# Antibody Fv substitutions against a Thermocrispum WXG100 protein

The starting design was an antibody Fv of 225 residues, with no reliably modelled position on its target, a WXG100 family type VII secretion target from Thermocrispum (possibly one domain of it). All structures and binding outcomes here came from computational prediction, and none was measured experimentally.

Target sequence: MDAIRYAYEDIDQVVAYLKQVAQDIMDEANRLRSSVESSMSDWTGDTADMYYKLSDDLVADLQNNKEWLNQAATILKERADAMYEQDHAGARNMPGA

Starting design: VH: EVQLVESGGGLVQPGGSLRLSCAASGYTFSRYNIHWVRQAPGKGLEWIGGILTGSGTTIFSPKFKGRFTISADTSKNTAYLQMNSLRAEDTAVYYCARLSNNDSLDYWGQGTLVTVSS VL: DIQMTQSPSSLSASVGDRVTITCRASSSEELLDVHWYQQKPGKAPKLLIYSTSSLQSGVPSRFSGSRSGTDFTLTISSLQPEDFATYYCQQSYLYRTFGQGTKVEIK

Here is the predicted structure of the unmutated complex.
């Protein structure tokens, strides 16, 4: 077994893990929003408005973090694929390979 | 209430450059990402790429990486698509769209036409 | 990179018909989601279904989405005059790839 092949398989597992973490973050953000709406449905006034805004800002920040994780996973996969192609192109050019 | 308006389309010669704008209103711009999608006449939708408006980090379809760049100016609530080395096959209506929390494109602009011709 | 193969490319149907449009993904990723859009001539696309089966606000309940393995399906239970349009699926795993579209025409 080629140590280089194991490294690329590990990178694919990291990509899948990052994608799962991004989904988990969004699931938690959605649960938070639902919990706030449920707990505060009859509460009104300036304090309630501020709490809803802070909750909305937190959910929005989590969405941006989720998207950042998705981007990181994509970049990692793109870089790994490019390295894999270079390694195998080099092997094809070697004498007797 | 949420509104996206593209502008900057027009006629351009092959090899030329063009910058499209996507002006957003009705929501907090830095909290939602903007994606660009194009549609050649009589053809389907084609995803170009997107930007995390809060950080400026971009992602592109592999097809468009290198010739197109995406940026955003949060002080103007505007995203941009810079297109370089334009070719006839880049003739299309260009849309910007907002990425929702569930990864769908929930609000779209009206589109702006780019024509690449002599 | 996950490709979406949409079928059929076009279909003709009558008002009241049940219409089914399918997108097949090139990979069976568990976290793969598909969104569905409607587009009428000269207009921007409109989101119908997000996250495979969730109905977007303001969209009639005759629209539904489902998944079986790598096949994602948009169903219109009883076609209405305003439903004659082109429909697109879009995957959202790492990239945002669209299917090629399905034009629904009046028979």
């Amino acid at each position: 077994m080629d140590a280089i092949r194991y490294a690329y398989e590990d990178i694919d597992q990291v990509v899948a893990y990052l994608k799962q973490v991004a989904q988990d973050i969004m699931d938690e953000a959605n649960r938070l929003r639902s919990s706030v709406e449920s707990s505060m449905s009859d509460w009104t006034g300036d304090t309630a408005d501020m709490y809803y805004k802070l909750s909305d800002d937190l959910v929005a920040d989590l969405q941006n973090n989720k998207e950042w994780l998705n981007q990181a996973a994509t970049i990692l996969k793109e870089r790994a694929d490019a390295m894999y192609e270079q390694d195998h192109a080099g092997a094809r050019n070697m004498p007797g390979a | 209430e949420v509104q996206l308006v593209e502008s900057g389309g027009g006629l351009v010669q092959p090899g030329g450059s063009l910058r499209l704008s996507c002006a957003a209103s009705g929501y907090t711009f830095s909290r939602y990402n903007i994606h660009w999608v194009r549609q050649a006449p009589g053809k389907g939708l084609e995803w170009i790429g997107g930007i995390l408006t809060g950080s400026g980090t971009t992602i592109f379809s592999p097809k468009f990486k290198g010739r197109f760049t995406i940026s955003a100016d949060t002080s103007k609530n505007t995203a941009y698509l810079q297109m370089n080395s334009l070719r006839a096959e880049d003739t299309a209506v260009y849309y910007c769209a907002r990425l929702s929390n569930n990864d769908s494109l929930d609000y779209w602009g009206q589109g702006t036409l780019v024509t690449v011709s002599s | 990179d996950i490709q979406m193969t949409q079928s059929p490319s076009s279909l003709s149907a009558s008002v009241g018909d049940r219409v089914t449009i399918t997108c097949r993904a090139s990979s069976s990723e568990e976290l793969l989601d598909v969104h569905w859009y409607q587009q009428k001539p000269g207009k921007a696309p409109k989101l119908l279904i997000y996250s495979t089966s969730s109905l977007q606000s303001g969209v009639p309940s005759r629209f539904s989405g489902s998944r079986s393995g790598t096949d994602f399906t948009l169903t219109i239970s009883s076609l209405q005059p305003e439903d004659f349009a082109t429909y697109y699926c879009q995957q959202s795993y790492l990239y945002r790839t669209f299917g090629q579209g399905t034009k629904v025409e009046i028979k």

Heavy- and light-chain residues carry the prefixes H: and L:, and target residues have no prefix. Numbering runs sequentially along each chain, not by an antibody scheme. A script chose the substitutions, and each variant was built on and compared with the reference, the best design up to that point.

## H:R31H

H:R31H, in CDR-H1, was expected to enhance affinity and became the reference. The model now placed the Fv with confidence, with the histidine resting against D56 and A60. A compact ring may have suited this spot better than a long cationic chain, though there were no dependable arginine contacts to compare.

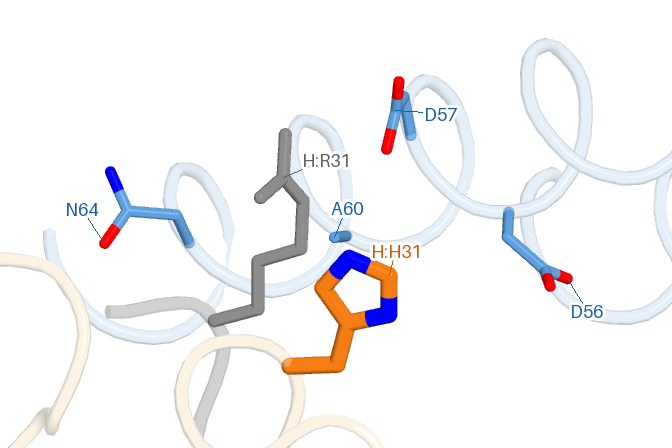
H:R31H near D56, D57, A60 and N64, with the old side chain gray, the new one orange and target residues blue. Dashes in these pictures mark polar contacts in a single prediction; the description keeps to bonds found in a majority of the models.

## L:L31Y

With L:L31Y, in CDR-L1, affinity was expected to stay about the same, so the reference stood. Leucine had lain against K19 and Q20. Tyrosine added a hydrogen bond to Q20 but left K19, and H:N101 lost touch with M26. The gain and losses may have cancelled.

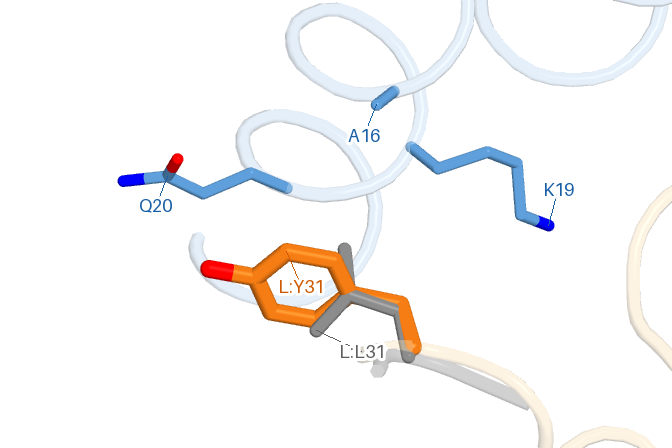
L:L31Y beside A16, K19 and Q20.

## L:Y95F and L:R96N

The CDR-L3 pair L:Y95F and L:R96N made little difference to expected affinity and was not kept. Phenylalanine preserved the packing against T74 and E78 but lacked the hydroxyl that had bonded to E78. Arginine had only grazed E67, and asparagine found no lasting partner. L:L94 also slipped off V15 and A73. These contacts seemed dispensable in this reference.

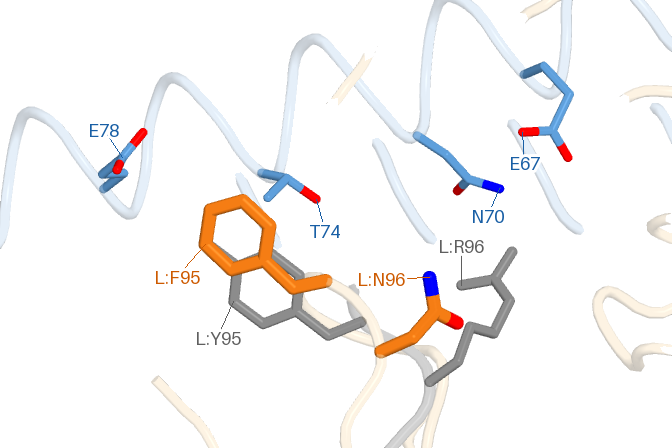
L:Y95F and L:R96N with E67, N70, T74 and E78.

## H:D103F

H:D103F, in CDR-H3, was expected to reduce affinity sharply and was discarded. Aspartate had formed a salt bridge with K66, despite sitting near the similarly charged E67. With phenylalanine, the Fv could no longer be placed reliably. Trading the charge pair for a bulky nonpolar ring was the likely cause.

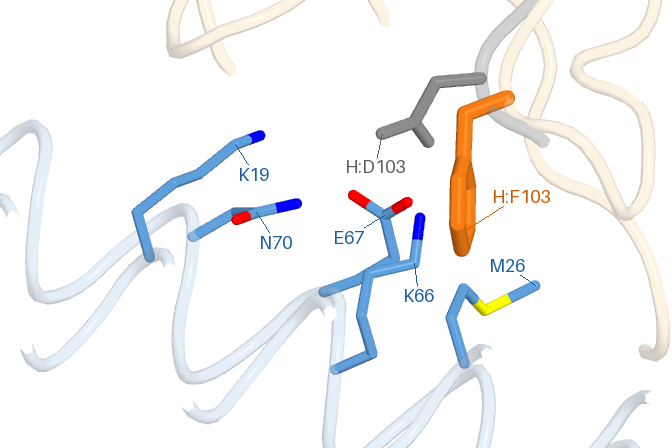
H:D103F laid onto the earlier design's pose, with K19, M26, K66, E67 and N70.

## H:H31N and L:Y93K

A large drop in affinity was expected from H:H31N in CDR-H1 combined with L:Y93K in CDR-L3, and neither was retained. Histidine had contacted D56 and A60, while tyrosine had lain along K19 with a backbone hydrogen bond to it. The variant had no dependable binding mode. A lysine facing K19 could have been repelled, but the two effects could not be separated.

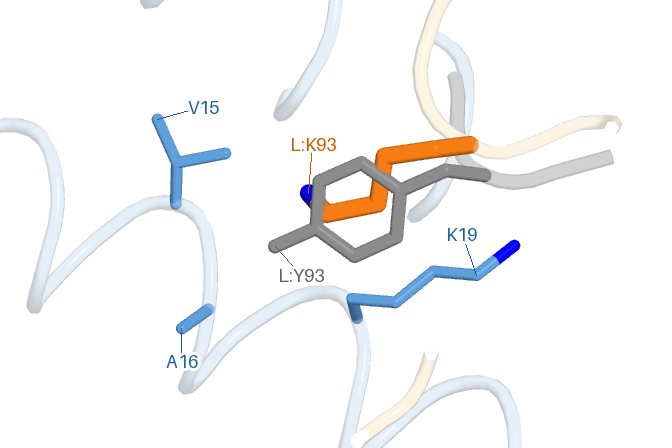
L:Y93K laid onto the earlier design's pose, near V15, A16 and K19.

## H:Y32H and H:N101L

Together, H:Y32H in CDR-H1 and H:N101L in CDR-H3 were expected to enhance affinity greatly, and this variant became the reference. Tyrosine had made no persistent contact, and histidine just brushed Q63.

H:N101 had touched M26 and Q63 and hydrogen-bonded to the latter. Leucine gave up that bond but spread across M26, A29, N30 and Q63, with a backbone hydrogen bond to K66. Neighbouring H:N102 gained a hydrogen bond to N30. Covering the nonpolar M26 and A29 plausibly helped, although neither substitution was tested alone.

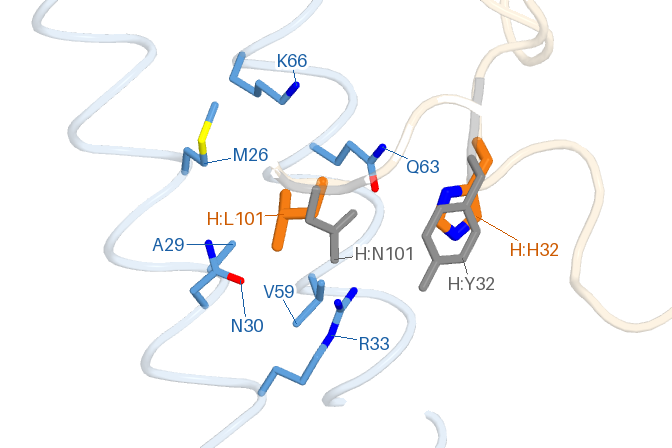
H:N101L and H:Y32H with M26, A29, N30, R33, V59, Q63 and K66.

## H:L52V

Shortening a CDR-H2 side chain with H:L52V was expected to reduce affinity substantially, so leucine stayed. It had sat against E67 and W68, whereas valine touched N64 and E67. H:S55 also lost W68, and H:L101 lost N30. Leucine's extra reach was probably needed to hold the loop against the tryptophan.

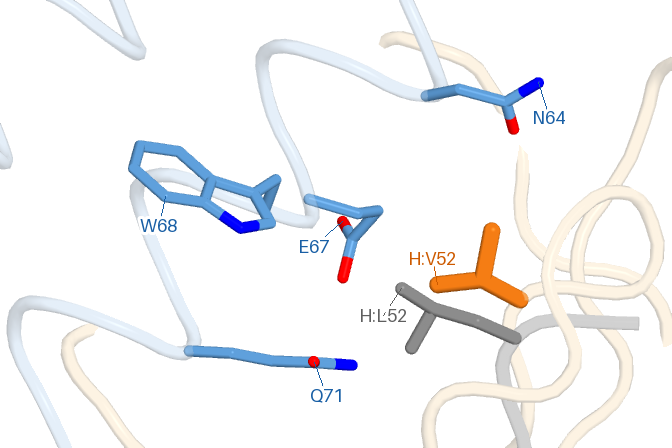
H:L52V among N64, E67, W68 and Q71.

## H:L52V and H:S55R

H:L52V paired with H:S55R, also in CDR-H2, was expected to reduce affinity severely and was set aside. Both original residues had touched W68, and without them the model was unsure where the Fv sat. Valine alone had already been costly, so the result showed only that arginine did not rescue it.

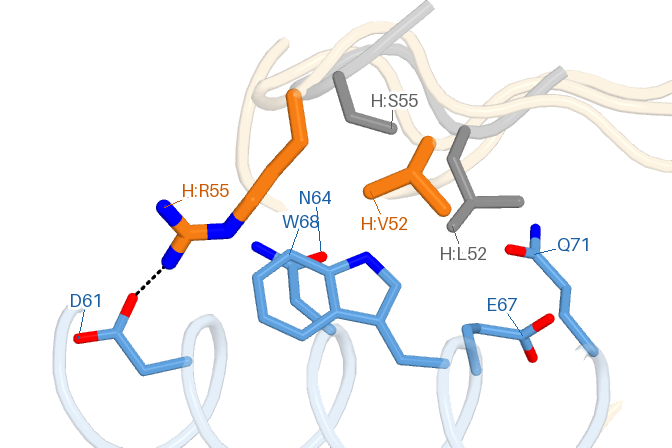
H:L52V and H:S55R with D61, N64, E67, W68 and Q71.

## H:H31K

For H:H31K, in CDR-H1, the expectation was much lower affinity, and the reference was unchanged. Lysine kept histidine's contact with A60 and added a salt bridge to D61. H:S100 gained a backbone hydrogen bond to Q63, and H:L101 reached V59. These gains did not explain the result, but like the original arginine, a long cationic side chain fared worse here than histidine.

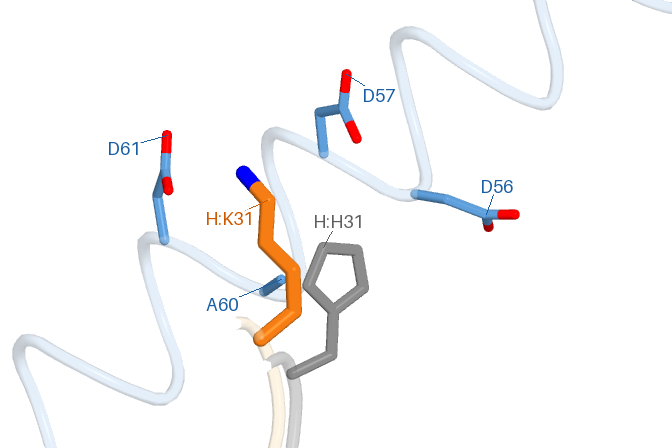
H:H31K near D56, D57, A60 and D61.

## H:D103E

The conservative CDR-H3 substitution H:D103E was expected to reduce affinity and was not adopted. Glutamate kept the K66 salt bridge, remained near E67 and added a hydrogen bond to N70, while H:S55 lost W68. The extra methylene may have shifted the Fv, suggesting that length mattered here as well as charge.

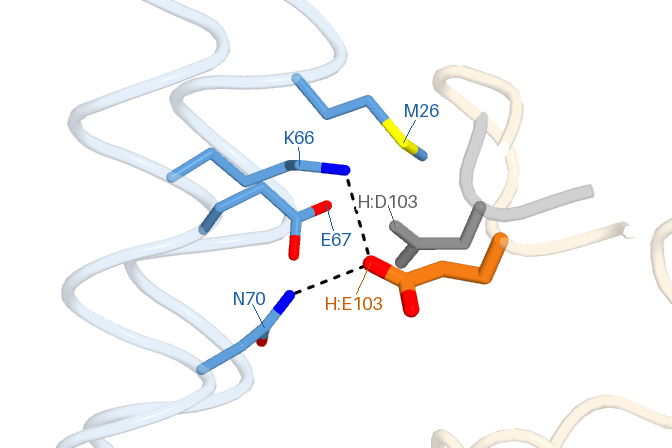
H:D103E with M26, K66, E67 and N70.

## H:L101N and L:Y93W

Reverting CDR-H3 with H:L101N while introducing L:Y93W in CDR-L3 was expected to lower affinity, so both were dropped. Asparagine retained M26 and Q63 but lost A29, N30 and the backbone bond to K66. The bond from H:N102 to N30 disappeared, as did the contact between H:L52 and W68. Tryptophan kept tyrosine's interactions with K19 and added A16. The pattern pointed toward the missing leucine without isolating it.

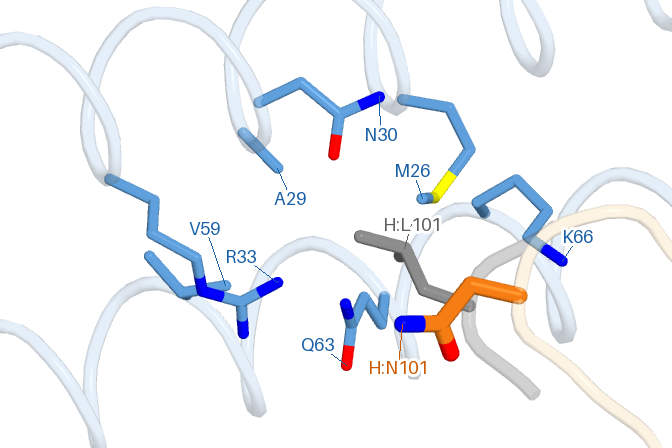
H:L101N with M26, A29, N30, R33, V59, Q63 and K66.

## H:N102P and L:L94V

H:N102P in CDR-H3 and L:L94V in CDR-L3 were jointly expected to reduce affinity steeply and went no further. Asparagine had hydrogen-bonded to N30, and leucine had nestled among V15, K19, A73, T74 and K77. No trustworthy pose remained. Proline cannot donate a hydrogen bond and constrains the backbone, while valine has less reach, so either could have been responsible.

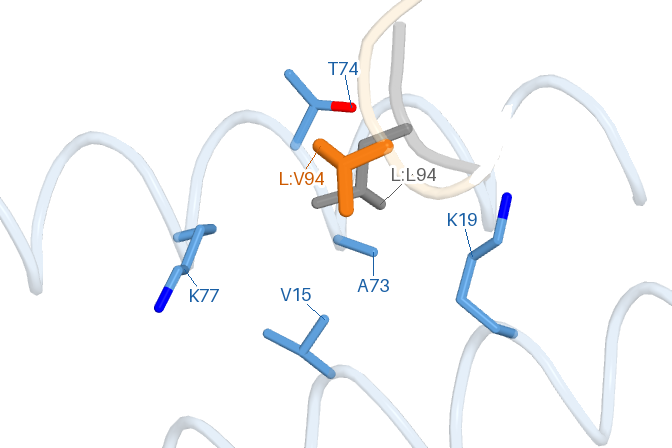
L:L94V among V15, K19, A73, T74 and K77.

## H:G54I and H:S55Y

Enhanced affinity was expected from the CDR-H2 pair H:G54I and H:S55Y, which became the reference. Isoleucine met N64 where glycine had made no regular contact, and tyrosine took serine's place against W68. H:S30 gained a backbone hydrogen bond to N64, and H:T57 bonded to Q71 through both backbone and side chain. The larger residues probably seated the loop more snugly, though their individual shares were unknown.

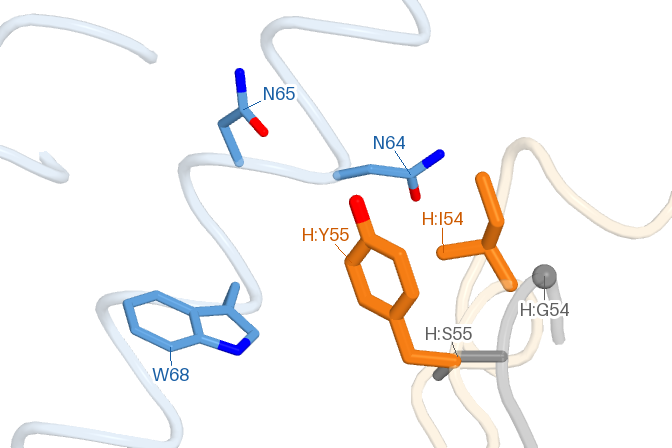
H:S55Y and H:G54I beside N64, N65 and W68.

## L:Y93N and L:Y95H

In CDR-L3, L:Y93N with L:Y95H was expected to reduce affinity, and both tyrosines stayed. Asparagine only skimmed K19, losing the packing and backbone hydrogen bond. Histidine reproduced tyrosine's contacts with T74 and E78, including the hydrogen bond. L:R96 lost the salt bridge it made with E67 in this reference. The losses at K19 and E67 offered the likeliest explanation.

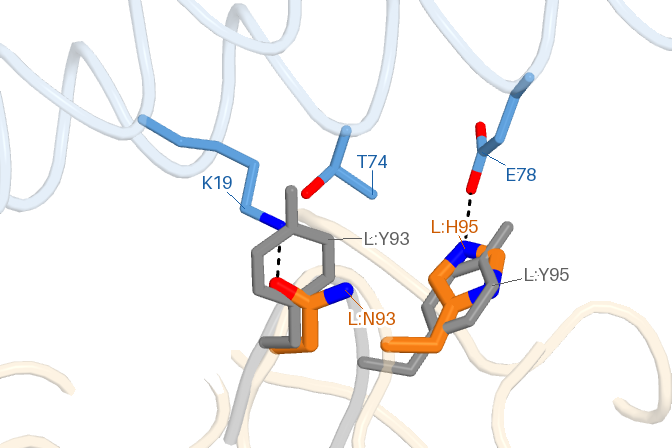
L:Y95H and L:Y93N with K19, T74 and E78.

## H:H31W and L:R96W

The combination of H:H31W in CDR-H1 and L:R96W in CDR-L3 was expected to reduce affinity markedly and was rejected. H:W31 touched D56 and A60 but lacked the backbone bond to Q63 that histidine made in this reference. L:W96 gave up the E67 salt bridge and found nothing stable in return. H:L101 also lost N30, and L:L94 lost a backbone bond to T74. The added bulk may have disturbed the fit at either site.

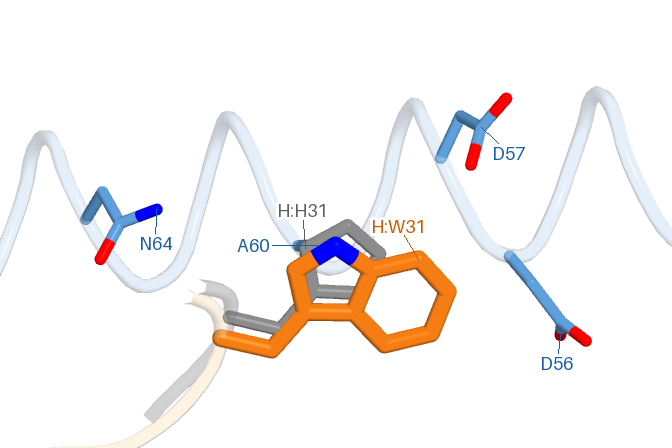
H:H31W near D56, D57, A60 and N64.

## L:Y93E and L:L94K

Charging CDR-L3 through L:Y93E and L:L94K was expected to cut affinity heavily, leaving the reference in place. Tyrosine had contacted K19, and leucine had lain among K19, A73, T74 and K77. The variant could not be positioned with confidence. Glutamate might have paired with K19, but the new lysine was probably unfavorable between K19 and K77.

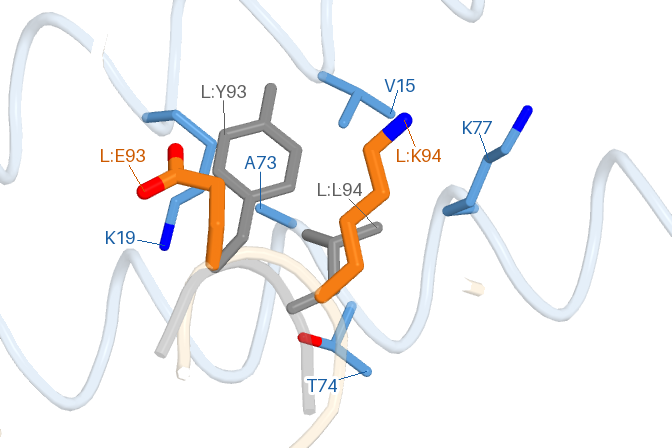
L:L94K and L:Y93E laid onto the earlier design's pose, with V15, K19, A73, T74 and K77.

## Final design

The best design carried H:R31H, H:Y32H, H:G54I, H:S55Y and H:N101L, with the light chain unchanged. It had a confidently modelled interface and was expected to bind far more strongly than the start.

Final sequence: VH: EVQLVESGGGLVQPGGSLRLSCAASGYTFSHHNIHWVRQAPGKGLEWIGGILTIYGTTIFSPKFKGRFTISADTSKNTAYLQMNSLRAEDTAVYYCARLSLNDSLDYWGQGTLVTVSS VL: DIQMTQSPSSLSASVGDRVTITCRASSSEELLDVHWYQQKPGKAPKLLIYSTSSLQSGVPSRFSGSRSGTDFTLTISSLQPEDFATYYCQQSYLYRTFGQGTKVEIK

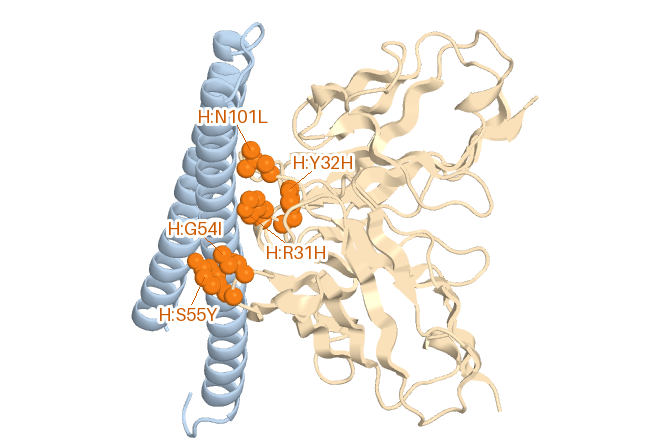
The final complex, with the target pale blue, the binder pale orange and side chains differing from the start as orange spheres.

## What the predictions favored

The modelled site was helical, spanning parts of V15 to R33 and D57 to E78. The predictions favored nonpolar and aromatic cover over it: H:L101 on M26 and A29, H:L52 and H:Y55 on W68, and H:I54 on N64. In the light chain, L:Y93 lay along K19 and L:L94 against A73, T74 and the flanking lysines.

The favored polar residues were compact: H:H31 by A60, H:H32 hydrogen-bonded to Q63, H:N102 at N30 and H:D103 paired with K66. H:T57 bonded to Q71, and the E67 partner L:R96 formed its salt bridge in the final design, though an earlier variant had tolerated its replacement. L:L31 and L:Y95 also appeared tolerant of change.

Single substitutions argued against shortening H:L52, making H:D103 longer or aromatic, and putting a long cationic residue in place of H:H31. Paired substitutions cautioned, less conclusively, against charge at L:Y93 or L:L94, valine at L:L94, proline at H:N102 and tryptophan at H:H31 or L:R96. An added hydrogen bond or salt bridge did not by itself raise predicted affinity.